# Editing a nanobody against the DRBM domain of ribonuclease 3

The target was the DRBM domain of ribonuclease 3 from Clostridium kluyveri.

Target sequence: DYKTNLQEIVQQDGDIHIEYMLIKYEGPPHRRKFYTKVCVANNVMGSGVGYTKKESEQNAAQDALKKLKS

Starting nanobody, numbered sequentially along the chain: QVQLQESGGGLVQPGGSLRLSCAASGYTENVIGDNWVRQAPGEGREWVSGINAYGGSTYYADSVKGRFTIARDNVKNTLYLLMDSLKSDDTAVYYCARIVVDRVIIRVRAYWGQGTQVTVSS

Folding the sequences together gives this model.
Amino acid sequence: DYKTNLQEIVQQDGDIHIEYMLIKYEGPPHRRKFYTKVCVANNVMGSGVGYTKKESEQNAAQDALKKLKS
Amino acid sequence: QVQLQESGGGLVQPGGSLRLSCAASGYTENVIGDNWVRQAPGEGREWVSGINAYGGSTYYADSVKGRFTIARDNVKNTLYLLMDSLKSDDTAVYYCARIVVDRVIIRVRAYWGQGTQVTVSS
């Protein structure tokens, strides 16, 4: 689970905050795309798109993990 | 290890301008971003602005948008906050923070400066 992995990496040092921000959604109710960014200590670290809020957050976390590990 | 030192604060009239500097020394690799955060007397810390190491995108709190500009000079390893159209509500101690990742143990750390006082008063 990408969100859990990101939390483990980031939050071992106490006051570092992870926040998932829904930037927008679009499309009909049955096929709505969600665009999400994840911030680590108020810095945008990843973005993701999905057909649920959860999926978009997982993809944002995956993007952030890729950047942190590269 | 990262050391940060803010400067450039002072007393200014409403409508005035200031440029804050944050000189960084030590590790400059593995930075994920830099921030300015302020704390007014008797209040908690308020995030003001950030600049992302990945692509250099900038972000601002609504309270300062359009008036403040964050910039980073990678040659001088210095973060700036250009403050225009200052208001009494901007009075605070301003801190810079550098967020880094330790890639050996995969851990994120924040380093803070000691702050510089900005006072906006008529």
């Amino acid at each position: 689970d990408y969100k859990t992995n990101l939390q483990e990496i980031v939050q071992q040092d106490g006051d570092i905050h992870i926040e998932y921000m829904l930037i927008k959604y679009e499309g009909p109710p049955h096929r709505r795309k969600f665009y999400t960014k994840v911030c680590v200590a108020n810095n945008v670290m990843g973005s993701g798109v999905g057909y649920t809020k959860k999926e978009s957050e997982q993809n944002a976390a995956q993007d952030a993990l890729k950047k942190l590990k590269s | 290890q990262v050391q940060l030192q803010e400067s450039g604060g002072g007393l200014v009239q409403p409508g005035g301008s200031l440029r804050l500097s944050c000189a960084a020394s030590g590790y400059t690799e593995n930075v994920i971003g830099d921030n300015w955060v302020r704390q007014a007397p008797g209040e908690g810390r308020e995030w003001v602005s950030g600049i992302n190491a990945y692509g250099g995108s900038t972000y601002y709190a609504d309270s300062v948008k359009g008036r403040f500009t964050i910039a980073r000079d990678n040659v001088k390893n210095t973060l700036y906050l250009l403050m225009d159209s200052l208001k009494s509500d901007d009075t605070a101690v301003y801190y810079c923070a550098r967020i880094v990742v330790d890639r050996v143990i995969i851990r994120v750390r924040a380093y803070w400066g000691q702050g510089t006082q900005v006072t906006v008063s008529s």

All structures and binding effects here were computed, so they are predictions, not measurements.

## Round 1: Asn35Gln and Arg103Gln

Asn35Gln in CDR1 and Arg103Gln in CDR3 left predicted affinity about the same, and neither was kept. The first lengthened an amide side chain, and the second removed a positive charge. The nanobody could not be placed reliably on the target before or after, so there were no contacts to compare.

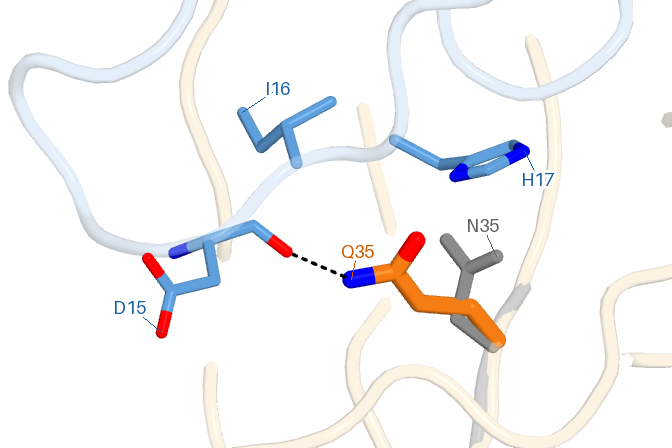
Asn35Gln near target Asp15, Ile16 and His17, with the old binder laid onto the new pose (old side chain gray, new one orange, target residues blue). Only one of the repeated predictions is pictured each time, with dashes for its possible hydrogen bonds; the description keeps to bonds found in a majority of the models.

## Round 2: Asp34Asn and Tyr54Trp

With Asp34Asn in CDR1 and Tyr54Trp in CDR2, predicted affinity was essentially unchanged. Removing a negative charge and enlarging an aromatic side chain still left the binding orientation uncertain. The starting nanobody remained the best design so far.

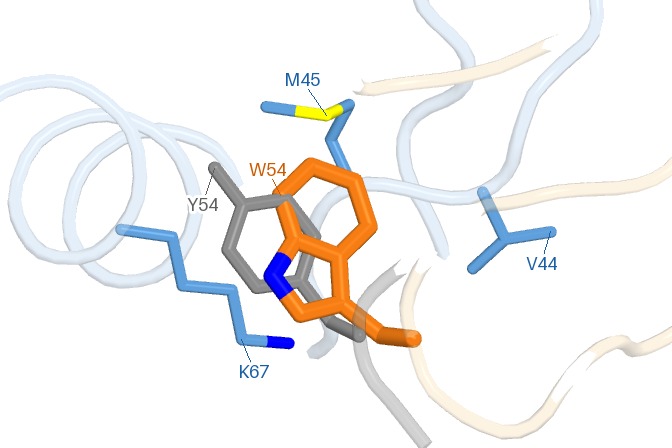
Tyr54Trp with target Val44, Met45 and Lys67.

## Round 3: Ile106Leu and Ala110Glu

The CDR3 edits Ile106Leu and Ala110Glu increased predicted affinity, and both were carried forward. A credible complex now emerged, in which binder Leu106 rested against target Ile9 and Lys69, both in helices, and binder Glu110 lay against target Ile16.

Leucine branches farther from the backbone than isoleucine, which may have suited the surface offered by Ile9 and the lysine's hydrocarbon stem. Glutamate, despite its charged tip, also has carbons that can meet a nonpolar neighbor. Neither edit could be credited alone.

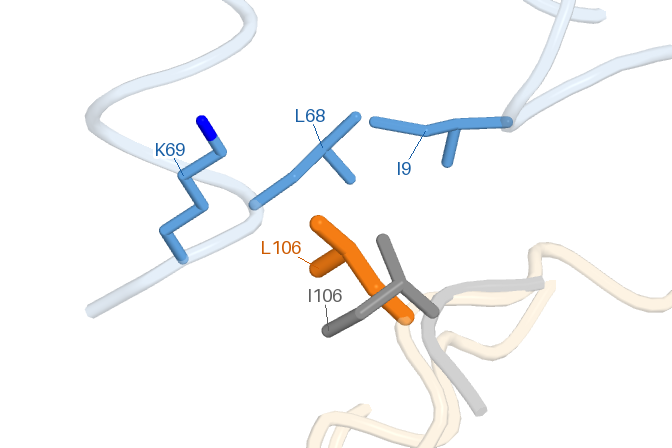
Ile106Leu with target Ile9, Leu68 and Lys69.

## Round 4: Asn35Phe and Arg107Leu

A variant with Asn35Phe in CDR1 and Arg107Leu in CDR3 was predicted to bind far more weakly and was dropped. Binder Asn35 had hydrogen-bonded to target Asn43 and the backbone of target Ala41, while binder Arg107 had leaned on target Gln12. Afterward, no dependable arrangement remained. A phenyl ring cannot replace an amide's hydrogen bonds, a plausible cause, although the arginine was lost at the same time.

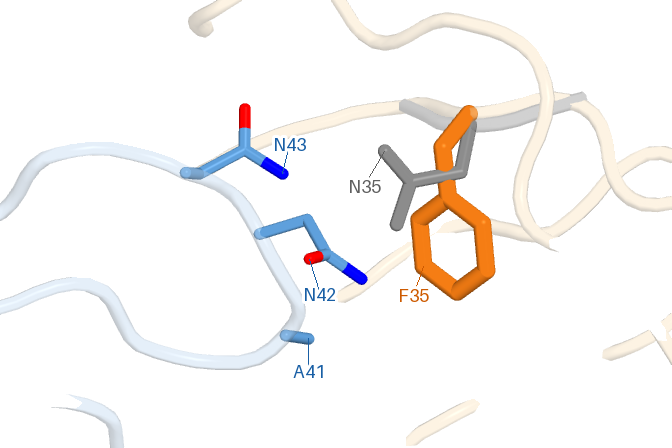
Asn35Phe with target Ala41, Asn42 and Asn43, the variant laid onto the earlier design's pose.

## Round 5: Ala53Gly

Predicted affinity increased with Ala53Gly in CDR2, giving a new best design so far. Neither residue made a lasting contact with the target, and binder Val108 lost its contact with target Leu68, so the contacts did not explain the gain. Glycine may have let the loop adopt a more comfortable shape.

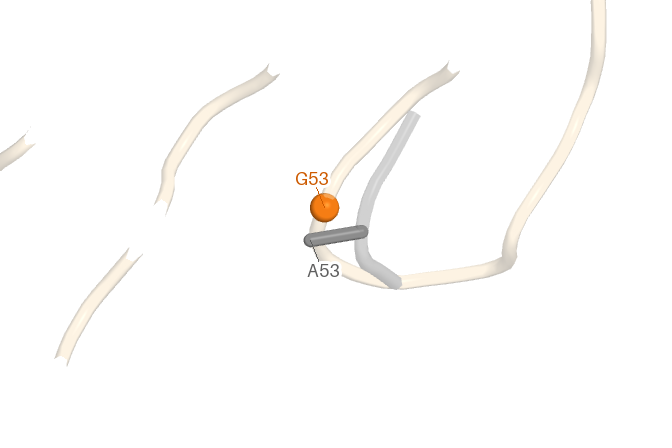
Ala53Gly, with no target residue close enough to draw.

## Round 6: Asn52His and Arg107Leu

Asn52His in CDR2 and Arg107Leu in CDR3 decreased predicted affinity and were not kept. Binder His52 preserved the hydrogen bond to the backbone of target Val44, but the bond from its own backbone to target Asn43 disappeared. Binder Leu107 still touched target Gln12, yet lacked arginine's hydrogen bond to it and salt bridge with target Asp13.

Elsewhere, binder Tyr54 left target Met45, and binder Val108 lost its backbone hydrogen bond with target Ile9. The missing polar interactions probably contributed to the decline.

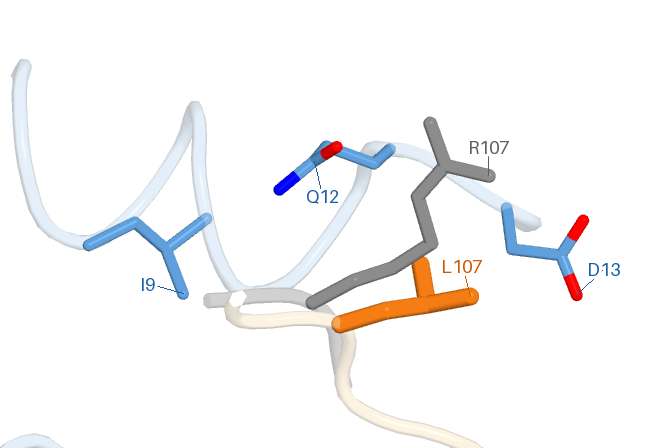
Arg107Leu with target Ile9, Gln12 and Asp13.

## Round 7: Val108Ile

On its own, Val108Ile in CDR3 caused a large decrease in predicted affinity, so valine stayed. Binder Val108 had nestled against target Ile9, Val10 and Ile16, with a backbone-to-backbone hydrogen bond to Ile9. Isoleucine kept Val10 and Ile16 and reached target Leu68, but lost Ile9 entirely. Binder Glu110 also came away from target Ile16. One extra carbon apparently shifted the loop, suggesting that fit mattered here beyond hydrophobicity.

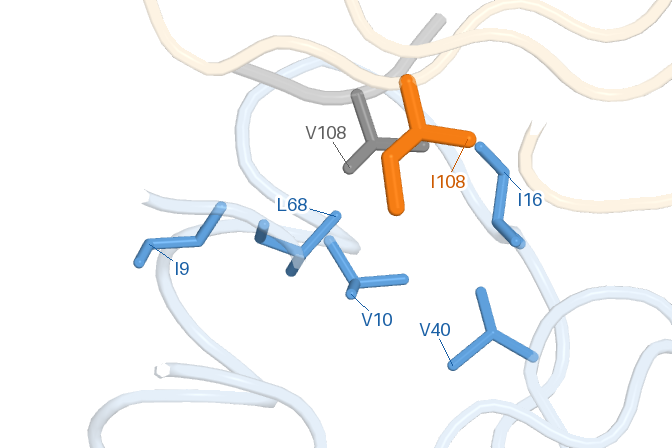
Val108Ile with target Ile9, Val10, Ile16, Val40 and Leu68.

## Round 8: Tyr54Phe and Arg103Tyr

Combining Tyr54Phe in CDR2 with Arg103Tyr in CDR3 sharply decreased predicted affinity, and the pair was set aside. Binder Tyr54 had rested on target Met45. Binder Arg103 had lain against target Ser70 and hydrogen-bonded to the target backbone at Leu68 and Ser70. The variant had no convincing placement. Tyrosine lacks arginine's flexible reach toward backbone oxygens, but this round could not separate that loss from the removal of the hydroxyl at position 54.

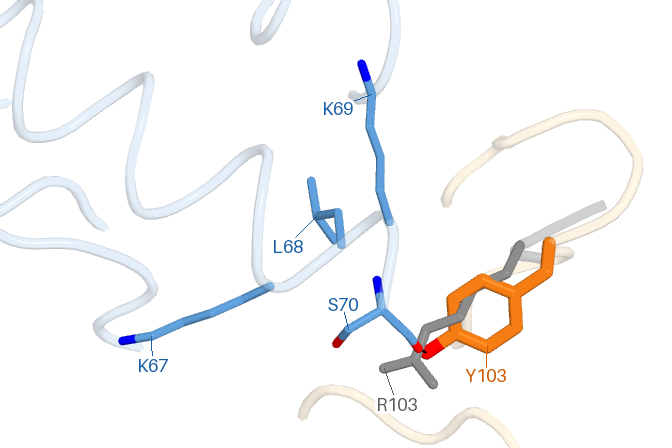
Arg103Tyr with target Lys67, Leu68, Lys69 and Ser70.

## Round 9: Arg107Pro and Val108Ile

After the neighboring CDR3 edits Arg107Pro and Val108Ile, the nanobody was predicted to bind much more weakly, and both were discarded. The original residues had engaged target Ile9, Val10, Gln12, Asp13 and Ile16, whereas the variant could not be positioned with confidence. Proline removes the charge needed for a salt bridge and constrains the backbone. Its share of the damage was unclear, since Val108Ile alone had already been very costly.

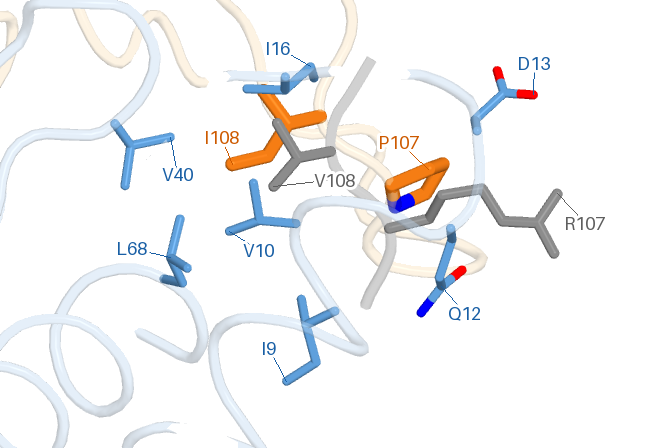
Arg107Pro and Val108Ile with target residues including Ile9, Val10, Gln12, Asp13 and Ile16.

## Round 10: Tyr54Phe and Ile99Thr

After Tyr54Phe in CDR2 and Ile99Thr in CDR3, the nanobody was predicted to bind more tightly and became the best design so far. Binder Phe54 kept the contact with target Met45 and added target Lys67. Binder Thr99 still sat against target Ala41 and gained a hydrogen bond to target Asn43. Threonine keeps isoleucine's branching while adding a hydroxyl, a reasonable match for this partly polar spot.

Binder Ile32 also met target Asn43, while binder Val108 gave up its backbone bond with target Ile9, which was evidently dispensable. In hindsight, Arg103Tyr looked the likelier problem in round 8.

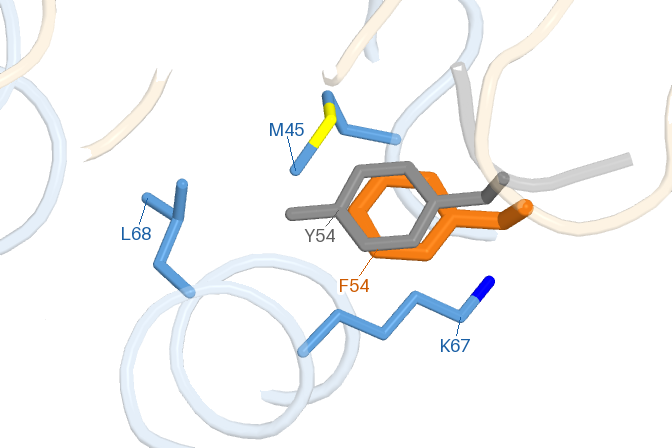
Tyr54Phe with target Met45, Lys67 and Leu68.

## Round 11: Gly33Leu and Asn35Gln

Predicted affinity decreased steeply with the CDR1 edits Gly33Leu and Asn35Gln, and neither was retained. Binder Gly33 had only grazed target Asn43, to which binder Asn35 was hydrogen-bonded. No trustworthy complex emerged for the variant. Both edits added bulk beside the same target residue, so crowding was a possible explanation.

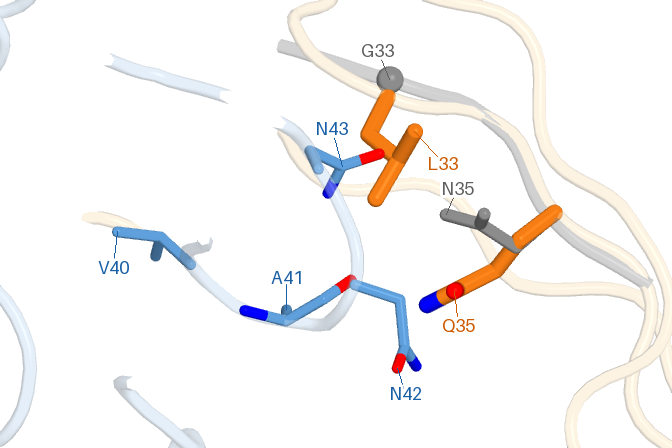
Gly33Leu and Asn35Gln with target Val40, Ala41, Asn42 and Asn43, the variant laid onto the earlier design's pose.

## Round 12: Asn35Ser and Arg103Gln

Asn35Ser in CDR1 and Arg103Gln in CDR3 greatly decreased predicted affinity and were rejected. Binder Ser35, perhaps too short, lost the hydrogen bond to target Asn43 and found no stable replacement. Binder Arg103 had bonded to the target backbone at Lys67 and Leu68 and touched Ser70, but glutamine kept only the Leu68 bond. Arginine's positive charge may have suited the exposed carbonyls at this helix end. Binder Arg107 also shifted its packing from target Asp13 to Gln12.

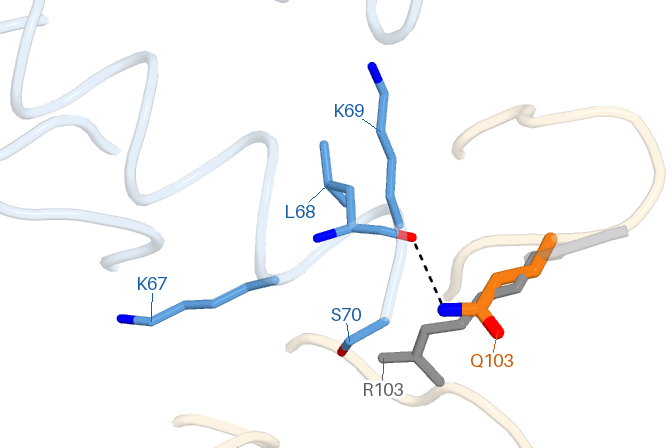
Arg103Gln with target Lys67, Leu68, Lys69 and Ser70.

## Round 13: Arg107Thr and Glu110Phe

The variant carrying Arg107Thr and Glu110Phe in CDR3 was predicted to bind more weakly and was left behind. Binder Thr107 touched target Gln12 but lost arginine's hydrogen bond to it and the salt bridge with target Asp13. Binder Phe110 settled against target Ile16 and Ala41, which glutamate had only brushed.

The backbone of binder Leu106 gained a hydrogen bond to target Gln12, and binder Arg103 stopped resting on target Ser70. The added contacts seemingly did not make up for the lost ones.

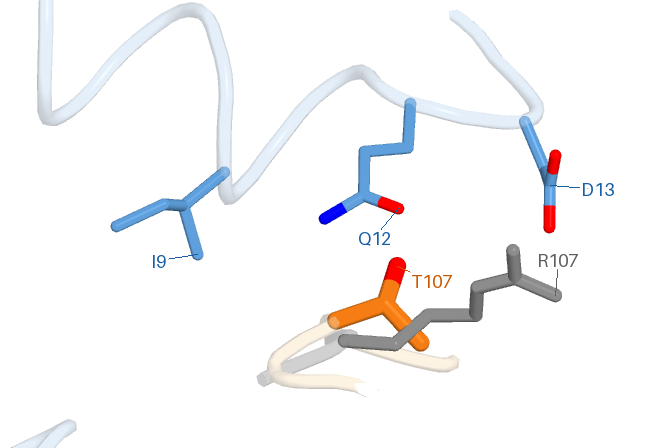
Arg107Thr with target Ile9, Gln12 and Asp13.

## Round 14: Val101Tyr and Val108Met

Val101Tyr and Val108Met, both in CDR3, produced a large decrease in predicted affinity and were not adopted. Binder Tyr101 kept target Leu68 and added Ile9. Binder Met108 kept target Val10 and Leu68, reached Val40 and Met45, and restored the backbone bond with Ile9. Binder Asn52, Tyr59 and Arg107 gained contacts too.

However, target Asn43 lost its hydrogen bonds with binder Asn35 and Thr99 and its contact with binder Ile32. The larger side chains may have displaced the nanobody enough to disrupt that network.

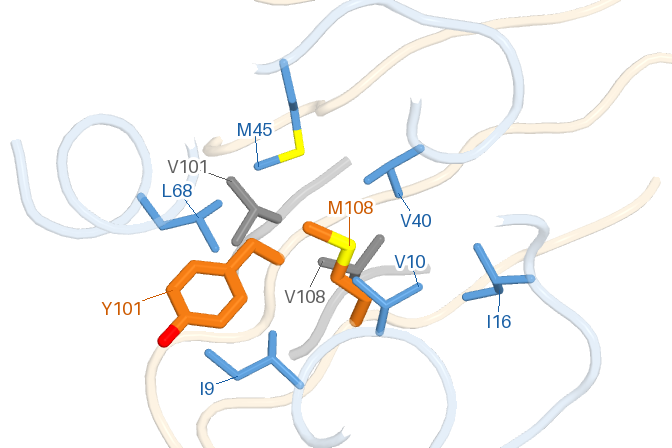
Val101Tyr and Val108Met with target residues including Ile9, Val10, Val40, Met45 and Leu68.

## Round 15: Val31Ile and Gly55Asp

Val31Ile in CDR1 and Gly55Asp in CDR2 increased predicted affinity and joined the best design so far. Neither position consistently touched the target before or after. Binder Arg107 gained packing against target Gln12, but the contacts offered no direct explanation, and an effect on loop shape was only a possibility.

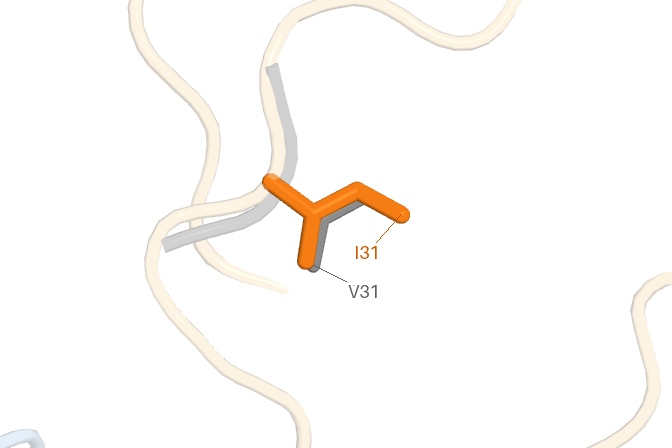
Val31Ile, with no target residue near enough to show.

## Round 16: Glu29Gly

Glu29Gly in CDR1 made no appreciable difference to predicted affinity and was not carried forward. Neither glutamate nor glycine had a persistent target partner, consistent with a position outside the interface.

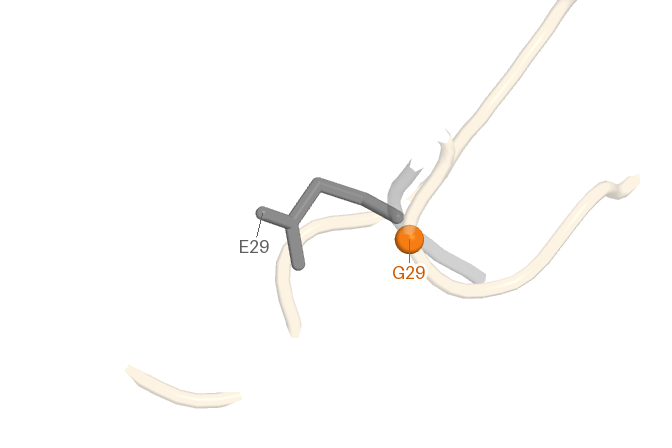
Glu29Gly, with no target residue close enough to draw.

## Round 17: Gly33His and Phe54Glu

With Gly33His in CDR1 and Phe54Glu in CDR2, the design was predicted to bind far more weakly, so both were dropped. Binder Gly33 had skimmed target Asn43, and binder Phe54 had lain across target Met45 and Lys67. The variant's placement became unreliable. Histidine may have crowded Asn43, while glutamate, despite the nearby lysine, was probably a poor substitute for a ring against methionine.

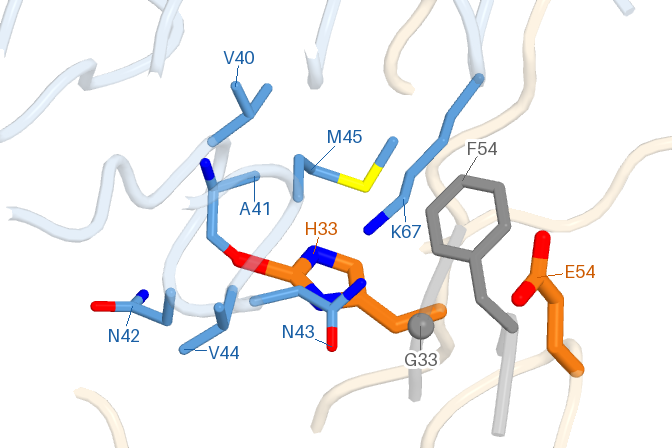
Gly33His and Phe54Glu with target residues including Asn43, Val44, Met45 and Lys67.

## Round 18: Asn52Phe and Val101Thr

Predicted affinity decreased greatly with Asn52Phe in CDR2 and Val101Thr in CDR3, and neither was kept. Binder Phe52 pressed against target Asn43 and Val44 but lost asparagine's hydrogen bond to the Val44 backbone. Binder Thr101 made only glancing contact with target Leu68, where valine had packed. Each edit arguably mismatched its partner, with a nonpolar ring facing a backbone polar group and a hydroxyl facing leucine.

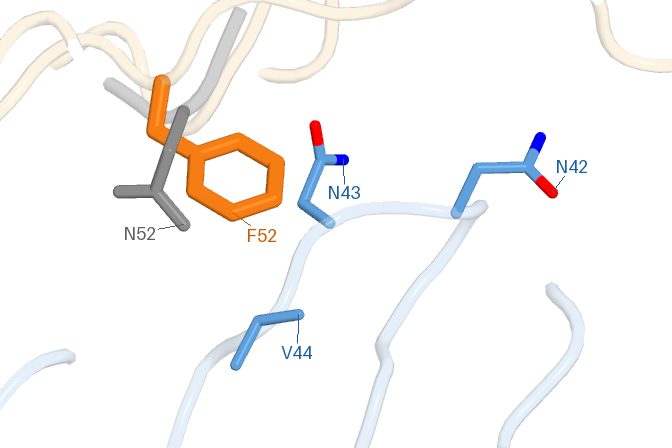
Asn52Phe with target Asn42, Asn43 and Val44.

## The final design

The best design overall came from round 15 and carried Val31Ile, Ala53Gly, Tyr54Phe, Gly55Asp, Ile99Thr, Ile106Leu and Ala110Glu. It was predicted to bind far more tightly than the starting nanobody, with moderate confidence in the modeled interface.

Final sequence: QVQLQESGGGLVQPGGSLRLSCAASGYTENIIGDNWVRQAPGEGREWVSGINGFDGSTYYADSVKGRFTIARDNVKNTLYLLMDSLKSDDTAVYYCARTVVDRVILRVREYWGQGTQVTVSS

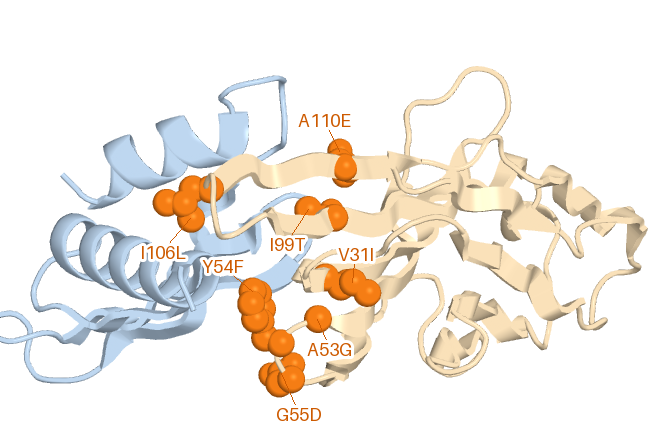
The whole final complex, with the target pale blue, the binder pale orange and side chains that differ from the start as orange spheres.

## What this target wants from a binder

Along the target's Ala41 to Met45 stretch, the predictions favored compact polar side chains: binder Asn35 and Thr99 bonding to target Asn43, and binder Asn52 to the backbone of target Val44. Nonpolar residues surrounded them, with binder Ile32 on target Asn43 and Met45, framework Trp47 on target Asn42, and binder Phe54 on target Met45 and Lys67.

Against the helices, they favored modest aliphatic side chains: binder Val101 on target Leu68, binder Leu106 on target Ile9, Leu68 and Lys69, and binder Val108 on target Val10 and the loop residue Ile16. Arginines completed the interface. Binder Arg103 bonded to the target's C-terminal backbone, binder Arg107 engaged target Gln12 and Asp13, and binder Arg109 also formed a salt bridge with that aspartate.

The predictions disfavored enlarging binder Gly33 or Val108, replacing binder Asn35, Asn52, Val101, Arg103 or Arg107, and placing glutamate at binder position 54. Among these warnings, only Val108Ile was tested alone, so the rest were inferred from paired edits. Overall, the predictions favored a close fit that preserved the hydrogen bonds around target Asn43 over extra contact from bulkier side chains.